Interviewer: The target is UPF0102 protein E6F96_00960 from Actinomycetota, possibly a single domain of it: MRAETGPAEKDHAPGRDPRRELGRLGETLAAAHLQRLGFEVLARNVRTRHGEIDMIAFDGHTLVFAEIKTRRAPMRQREIRPDQEPLHGLRASQRARLRRLAAAWLSERPAGLPFARAVRFDALGVVVDQSGALRRLQHVEQAW

The starting binder is this nanobody: EVQLVESGGGLVQAGGSLRLSCVASGITLGDYMLAWYRQPPGNERDWVATIFRSNTYYADSVKGRFTVSRDNAKNTLYLQMNSLEPEDTATYYCWDFAHNIWGQGTLVTVSS

Predicted starting complex, target first:
Amino acid sequence: MRAETGPAEKDHAPGRDPRRELGRLGETLAAAHLQRLGFEVLARNVRTRHGEIDMIAFDGHTLVFAEIKTRRAPMRQREIRPDQEPLHGLRASQRARLRRLAAAWLSERPAGLPFARAVRFDALGVVVDQSGALRRLQHVEQAW
Amino acid sequence: EVQLVESGGGLVQAGGSLRLSCVASGITLGDYMLAWYRQPPGNERDWVATIFRSNTYYADSVKGRFTVSRDNAKNTLYLQMNSLEPEDTATYYCWDFAHNIWGQGTLVTVSS
Repeated sequence: MRAETGPAEKDHAPGRDPRRELGRLGETLAAAHLQRLGFEVLARNVRTRHGEIDMIAFDGHTLVFAEIKTRRAPMRQREIRPDQEPLHGLRASQRARLRRLAAAWLSERPAGLPFARAVRFDALGVVVDQSGALRRLQHVEQAW
Repeated sequence: EVQLVESGGGLVQAGGSLRLSCVASGITLGDYMLAWYRQPPGNERDWVATIFRSNTYYADSVKGRFTVSRDNAKNTLYLQMNSLEPEDTATYYCWDFAHNIWGQGTLVTVSS
């Protein structure tokens, strides 16, 4: 049986790359989650000279730099195995990278953010089903 | 796409008051984060005040004298400046935190 998904590279599909579309959906769901917690999303997909920051949010006290990992739930599987969780491979080495990205972003602002009392680095893992509906969201505050 | 336009600057005697306005376009001010900065002649820009939702924040040098506020119906941010001192002389700028966009500035001169 040939793959009905077409070429594995998916370079001809109408609309957008499925992985990019999945990531964008996950970021939208993560933003909604942060907003329900009282954060304003200040920026998304911010480029710096050292790479990209997924999301920057603020609640009036804490400035949060967030990394968002999104997965689609396996078809016909009710449970998400631990190795399938979006944050499964979260490593301490990623802390240094995110901190450098945040420092670069802040250095482009005049006088920094003197009104923010704290800076925090969070991870959000998002699992959606085949229809794009949210199935699970894991939010690890101060993951790094 | 976001544009900020300041107004209300001018010459004022020490001890006097002045209200600056910043009209935003391309956004609705509700929960949008904006700040006031000022640049004294020959110096760098200094942070003055920030508003985020209903929260306000002030530099120590202006606490108790300046008040930042907004009127969402007019899509306008205000800076009320009281008990002005010659050291408050500067060009005042409205600044959009998220996009790093400045207005054109409005000059405030405080004479002794």

Designer: Every structure and outcome here is a computed prediction, with no binding measurement behind it.

Interviewer: The first trial is L to M at position 34 of the binder, numbering straight along each chain. L34, in CDR1, has no stable contact with the target. What happens?

Designer: Predicted binding is about the same, so the starting design remains the reference, our best so far. M34 doesn't engage the target either. Binder N100 comes to rest against target R109, while binder A98 loses its contact with target L42 and its backbone hydrogen bond to R109.

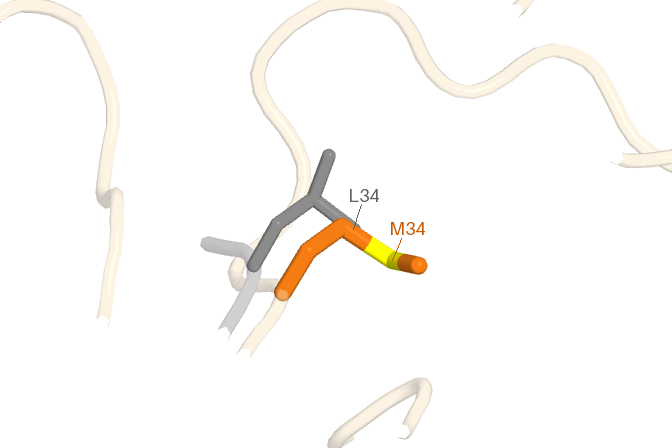
L to M at position 34, with no target residue near enough to draw; close-ups show the old side chain in gray, the new in orange and target residues in blue. Only one of the repeated predictions is pictured each time, with dashes for its possible hydrogen bonds; only those that persist from model to model count as bonds in the text.

Interviewer: What about N to G at position 55? This CDR2 asparagine only grazes target D59 and G60.

Designer: It performs on a par with the reference in silico and isn't kept. Glycine makes no lasting contact. Binder R53 and S54 gain hydrogen bonds to target E40, but the binder gives up contacts with target F58, D59 and P110. The gains and losses may cancel.

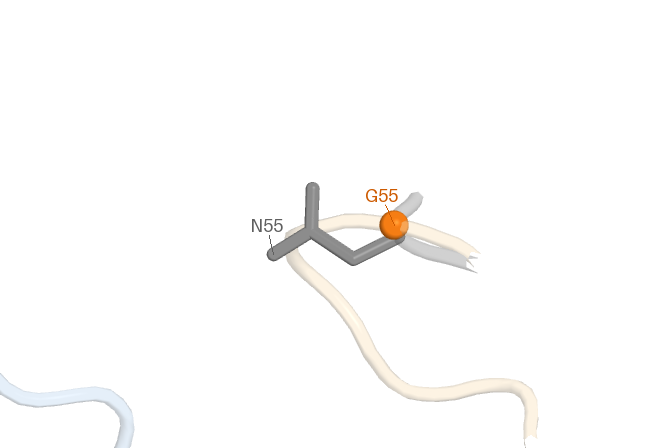
N to G at position 55, with the old binder overlaid on the new pose and no target residue within drawing range.

Interviewer: In CDR3, F97 lies against target L42, W105 and L113. How does F to M at position 97 fare?

Designer: It is expected to be a weaker binder. No reliable pose emerges, so I can't describe new contacts. Methionine is hydrophobic too, but a flexible chain probably fills this patch less well than a broad, rigid ring.

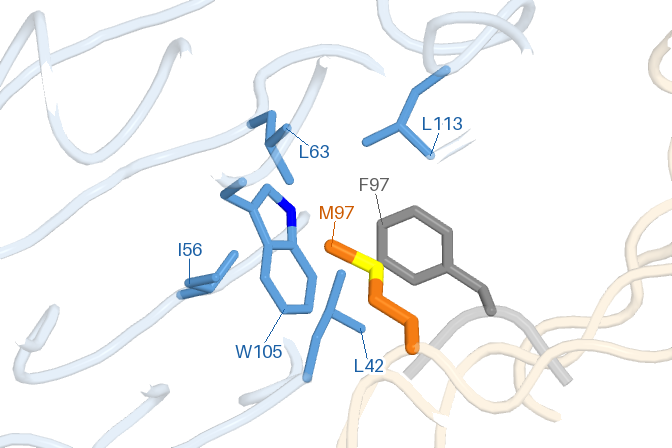
F to M at position 97, with target L42, I56, L63, W105 and L113.

Interviewer: Also in CDR3, N100 lightly brushes target E108, R109 and P110. The substitution is N to Y at position 100.

Designer: That underperforms in silico, and its placement on the target is uncertain. Tyrosine may be too bulky for this edge of the site, though without a dependable pose that is a guess.

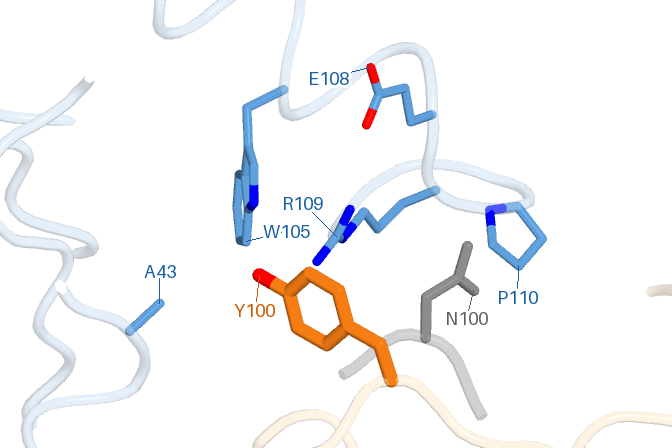
N to Y at position 100, overlaid on the earlier design's pose, with target A43, W105, E108, R109 and P110.

Interviewer: Next is R to F at position 53, in CDR2. The arginine forms a salt bridge with target E40 and hydrogen bonds to the backbone of G38 and F39.

Designer: Predicted binding is weaker, with no trustworthy pose to inspect. Phenylalanine has neither a positive charge nor side-chain hydrogen bond donors, so it presumably can't satisfy that polar spot.

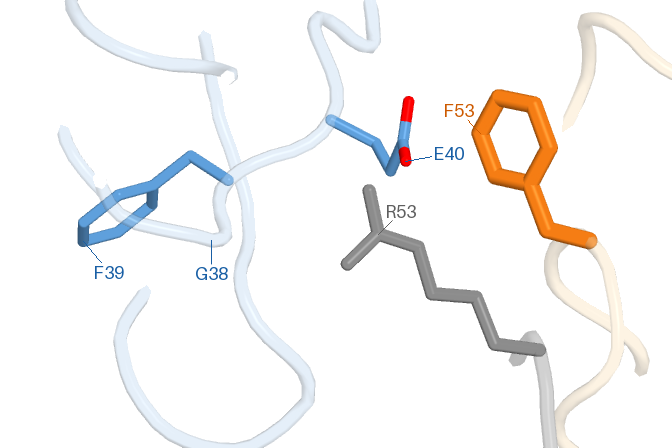
R to F at position 53, with target G38, F39 and E40.

Interviewer: Binder D31, in CDR1, sits close to target E40, and both are negatively charged. What does D to S at position 31 do?

Designer: The variant is expected to be a much stronger binder, and it becomes the reference. S31 has no persistent target contact, and binder A98 even comes away from target L42. The likely benefit is relief of repulsion: a small, neutral side chain no longer pushes against E40. A substitution can help simply by removing something unfavorable.

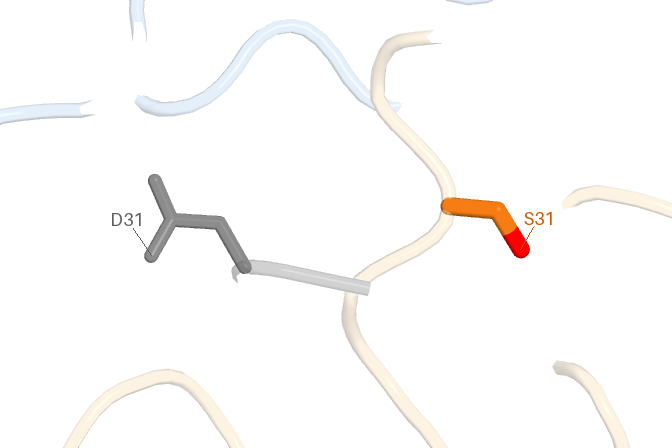
D to S at position 31, with the old binder superposed on the new pose and no target residue close enough to show.

Interviewer: With S31 in place, we come to T to S at position 28. This CDR1 threonine makes no regular contact with the target.

Designer: Predicted binding is weaker, so T28 stays. Serine makes no such contact either, and the interface doesn't explain the result. Threonine's branched side chain might help shape the loop.

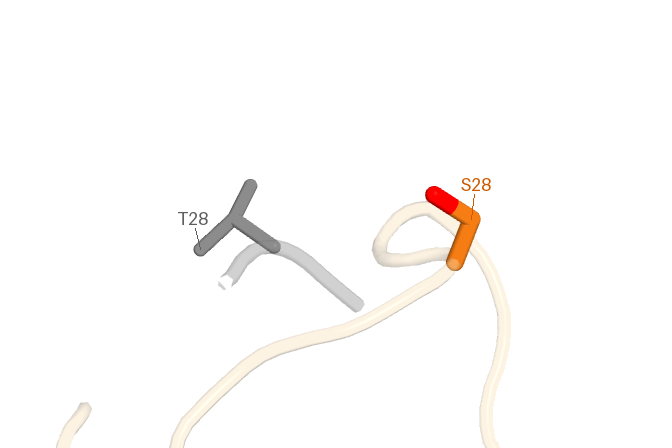
T to S at position 28, with the old binder overlaid on the new pose and no target residue nearby to draw.

Interviewer: Its neighbor L29 also has no stable partner on the target. And L to R at position 29?

Designer: It outperforms the reference in silico and takes its place. R29 itself forms no consistent contact, but binder Y32 gains a hydrogen bond to target E40, and binder A98 returns to target L42. I suspect an indirect effect, through the shape of CDR1 or a more positive loop facing an acidic residue.

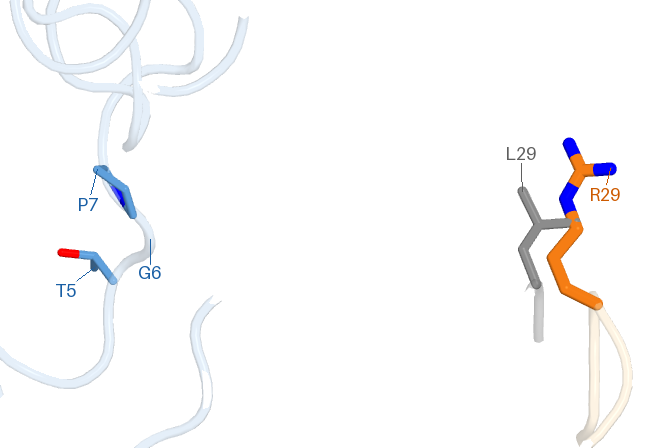
L to R at position 29, with target T5, G6 and P7.

Interviewer: The reference now carries R29 and S31. Its Y32, in CDR1, rests on target E40 and L42 and has that hydrogen bond to E40. What follows from Y to M at position 32?

Designer: Predicted binding is essentially unchanged, and we keep tyrosine. M32 still lies against E40 but has neither the hydrogen bond nor the L42 contact. That suggests both are dispensable, and that the hydrogen bond is unlikely to be the whole reason R29 helps.

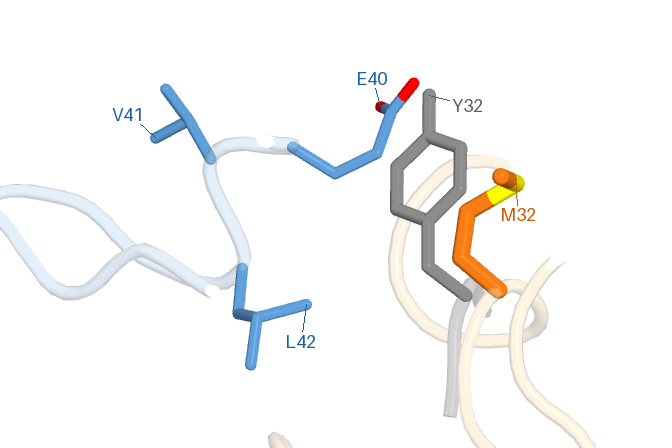
Y to M at position 32, with target E40, V41 and L42.

Interviewer: In CDR2, F52 spreads across target E40, F58, D59 and G60. The trial is F to I at position 52.

Designer: Predicted binding is far weaker. The pose shifts, and I52 touches E40 and L42, leaving F58, D59 and G60 behind. Binder M33 slides from target F58 to L42, and binder Y32 loses its hold on E40. A flat ring seems to seat the binder on this stretch in a way that the shorter, branched isoleucine can't.

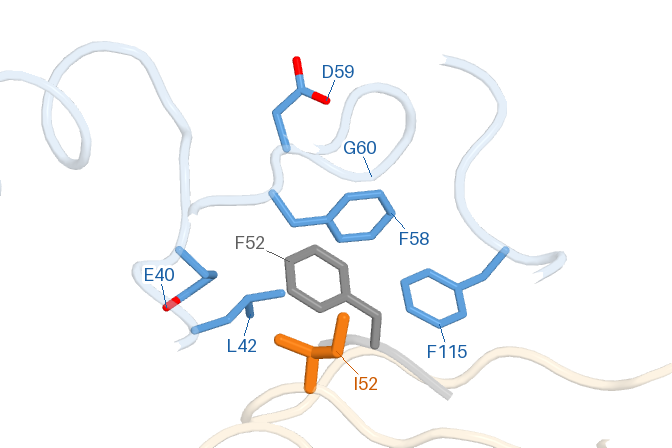
F to I at position 52, with target E40, L42, F58, D59, G60 and F115.

Interviewer: Then R to T at position 53? In the reference, R53 leans on target E40, pairs with its charge and hydrogen bonds to the G38 and F39 backbone.

Designer: It underperforms in silico by a wide margin. T53 still touches E40, but the salt bridge and the bonds to the backbone vanish, as does binder Y32's hydrogen bond to E40. Since both an aromatic and a small polar replacement fall short, the position probably needs arginine's reach and charge together.

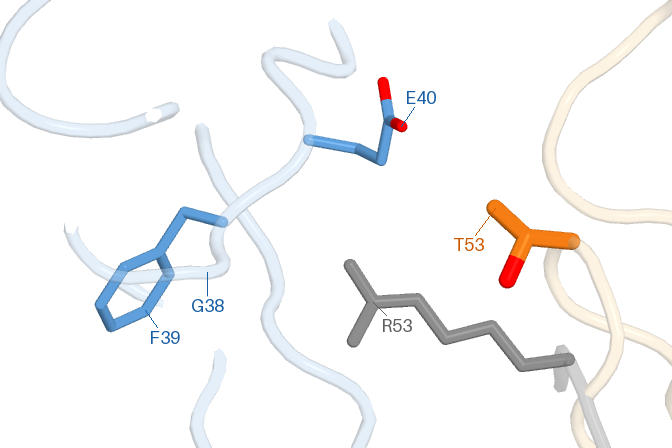
R to T at position 53, with target G38, F39 and E40.

Interviewer: Binder M33, in CDR1, nestles against target F58 and F115. How does M to I at position 33 turn out?

Designer: It is expected to be a stronger binder and is our new reference. I33 keeps both phenylalanines and also reaches target L42, although binder W47 loses contact with target F115 and binder R53 drops its bond to the F39 backbone. A compact, less flexible hydrophobic side chain may fit this nonpolar surface more snugly.

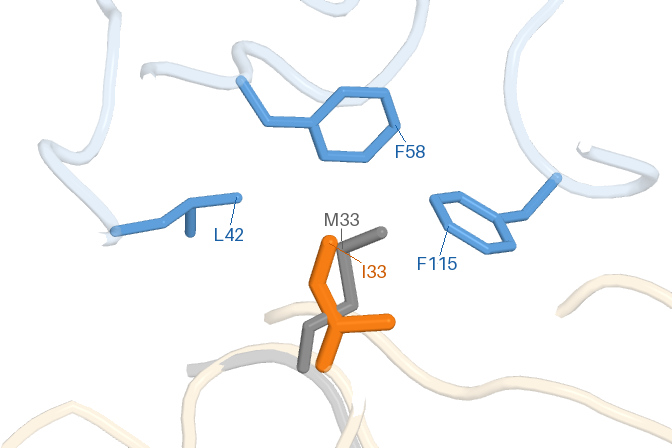
M to I at position 33, with target L42, F58 and F115.

Interviewer: On that reference, with R29, S31 and I33, take Y to F at position 32. The tyrosine still touches target E40 and L42 and hydrogen bonds to E40.

Designer: The two are comparable in silico, so the reference stands. F32 keeps the packing against both residues and lacks only the hydrogen bond. The hydroxyl appears to add little.

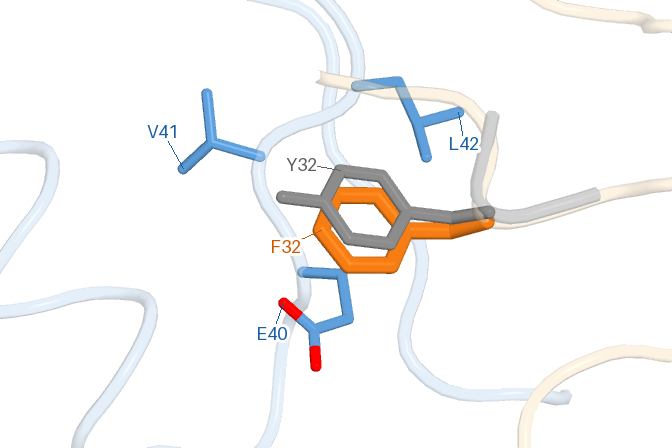
Y to F at position 32, with target E40, V41 and L42.

Interviewer: And Y to K at position 32, replacing the same ring beside target E40 and L42?

Designer: Predicted binding stays level, and lysine isn't adopted. K32 lies along both residues and forms a salt bridge with E40. Charge pairs often give little net benefit near solvent, because both partners must shed water, and that may apply here.

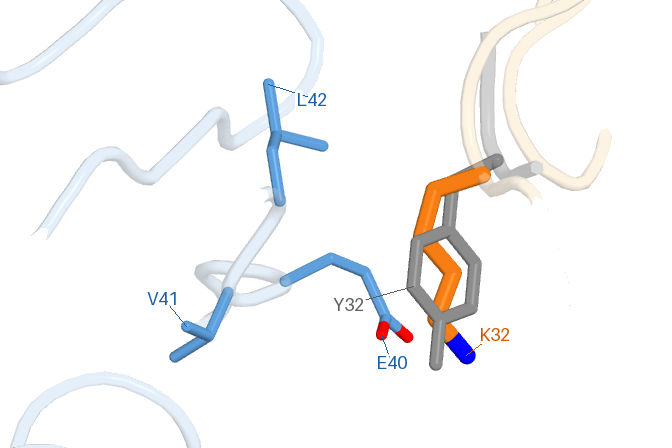
Y to K at position 32, with target E40, V41 and L42.

Interviewer: What about Y to R at position 32, again in place of the tyrosine bonded to target E40?

Designer: It is expected to bind about as well as the reference, so Y32 remains. R32 also touches E40 and L42 and makes the salt bridge. With binder R53 already paired to E40, another positive charge may be redundant. Every side chain tried here keeps some contact with E40, whatever its chemistry.

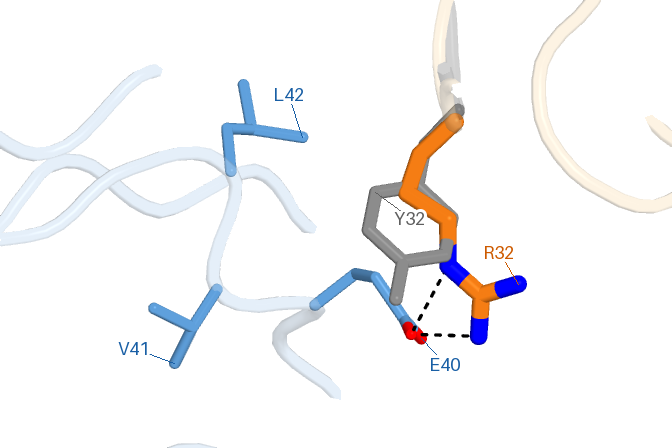
Y to R at position 32, with target E40, V41 and L42.

Interviewer: Binder I33 sits against target L42, F58 and F115. What comes of I to L at position 33?

Designer: Predicted binding is similar, and isoleucine stays. L33 holds F58 and F115 but not L42. Binder R53 recovers its bond to the target F39 backbone, while binder F97 loses target L113. So reaching L42 probably isn't what sets isoleucine apart from methionine; a compact, branched shape against the phenylalanines fits the results better.

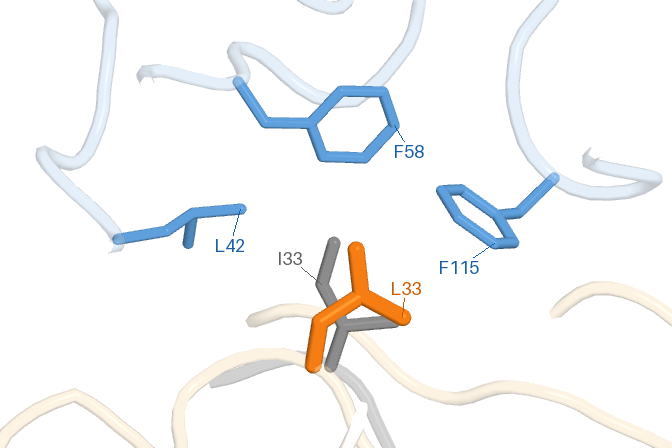
I to L at position 33, with target L42, F58 and F115.

Interviewer: And I to W at position 33, starting from the same contacts with target L42, F58 and F115?

Designer: That is expected to be a far weaker binder. W33 lies against E40 and L42 and abandons both phenylalanines. Binder W47 picks up target F115 and binder W95 picks up L113, but binder Y32 loses L42 and binder F97 loses L106. The indole is probably too large for the space, so it turns aside and disturbs its neighbors.

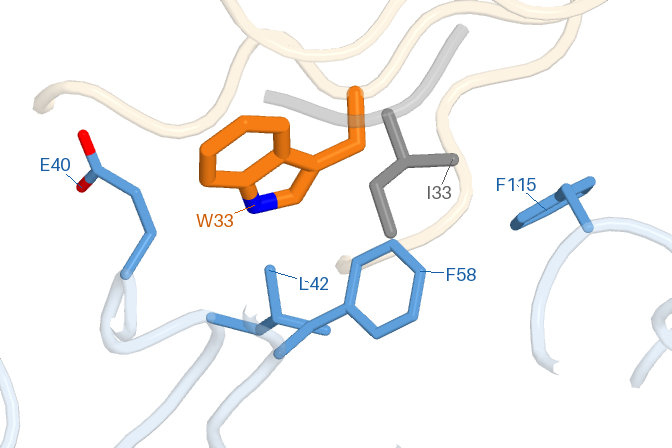
I to W at position 33, with target E40, L42, F58 and F115.

Interviewer: Which design is best overall?

Designer: The one combining D to S at position 31, L to R at position 29 and M to I at position 33. It far outperforms the starting design in silico, and its interface is predicted with confidence.

Its sequence is: EVQLVESGGGLVQAGGSLRLSCVASGITRGSYILAWYRQPPGNERDWVATIFRSNTYYADSVKGRFTVSRDNAKNTLYLQMNSLEPEDTATYYCWDFAHNIWGQGTLVTVSS

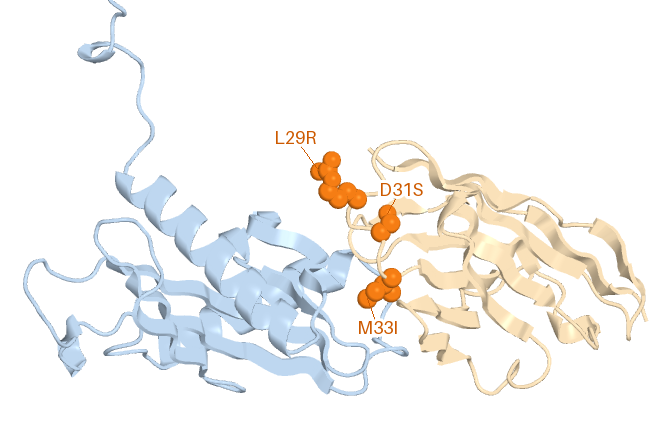
The whole final complex, with the target in pale blue, the binder in pale orange and the side chains that differ from the start as orange spheres.

Interviewer: So what does this target want from a binder?

Designer: The predictions favor nonpolar cover for its hydrophobic surface. That means an aromatic ring at binder position 97, against target L42, L63, W105, L106, L113 and F115, and another at 52, across target E40 and F58 to G60. Position 33 suits isoleucine or leucine, resting on target F58 and F115.

Around target E40, they favor arginine at binder position 53, which also bonds to the G38 backbone, and a neutral residue such as serine at 31. Position 32 accepts varied medium or large side chains. Arginine at 29 and threonine at 28 are preferred, though direct contacts explain neither.

The binder's Y37, W47, W95 and W102 cover the target loop from R109 to P114, its T50 and Y57 meet F115, and its A98 hydrogen bonds to R109, but no trial tests those positions. The changes to avoid, going by the predictions, are a negative charge beside target E40, a bulky ring at binder position 33 or 100, and giving up the rings at 52 and 97 or the arginine at 53.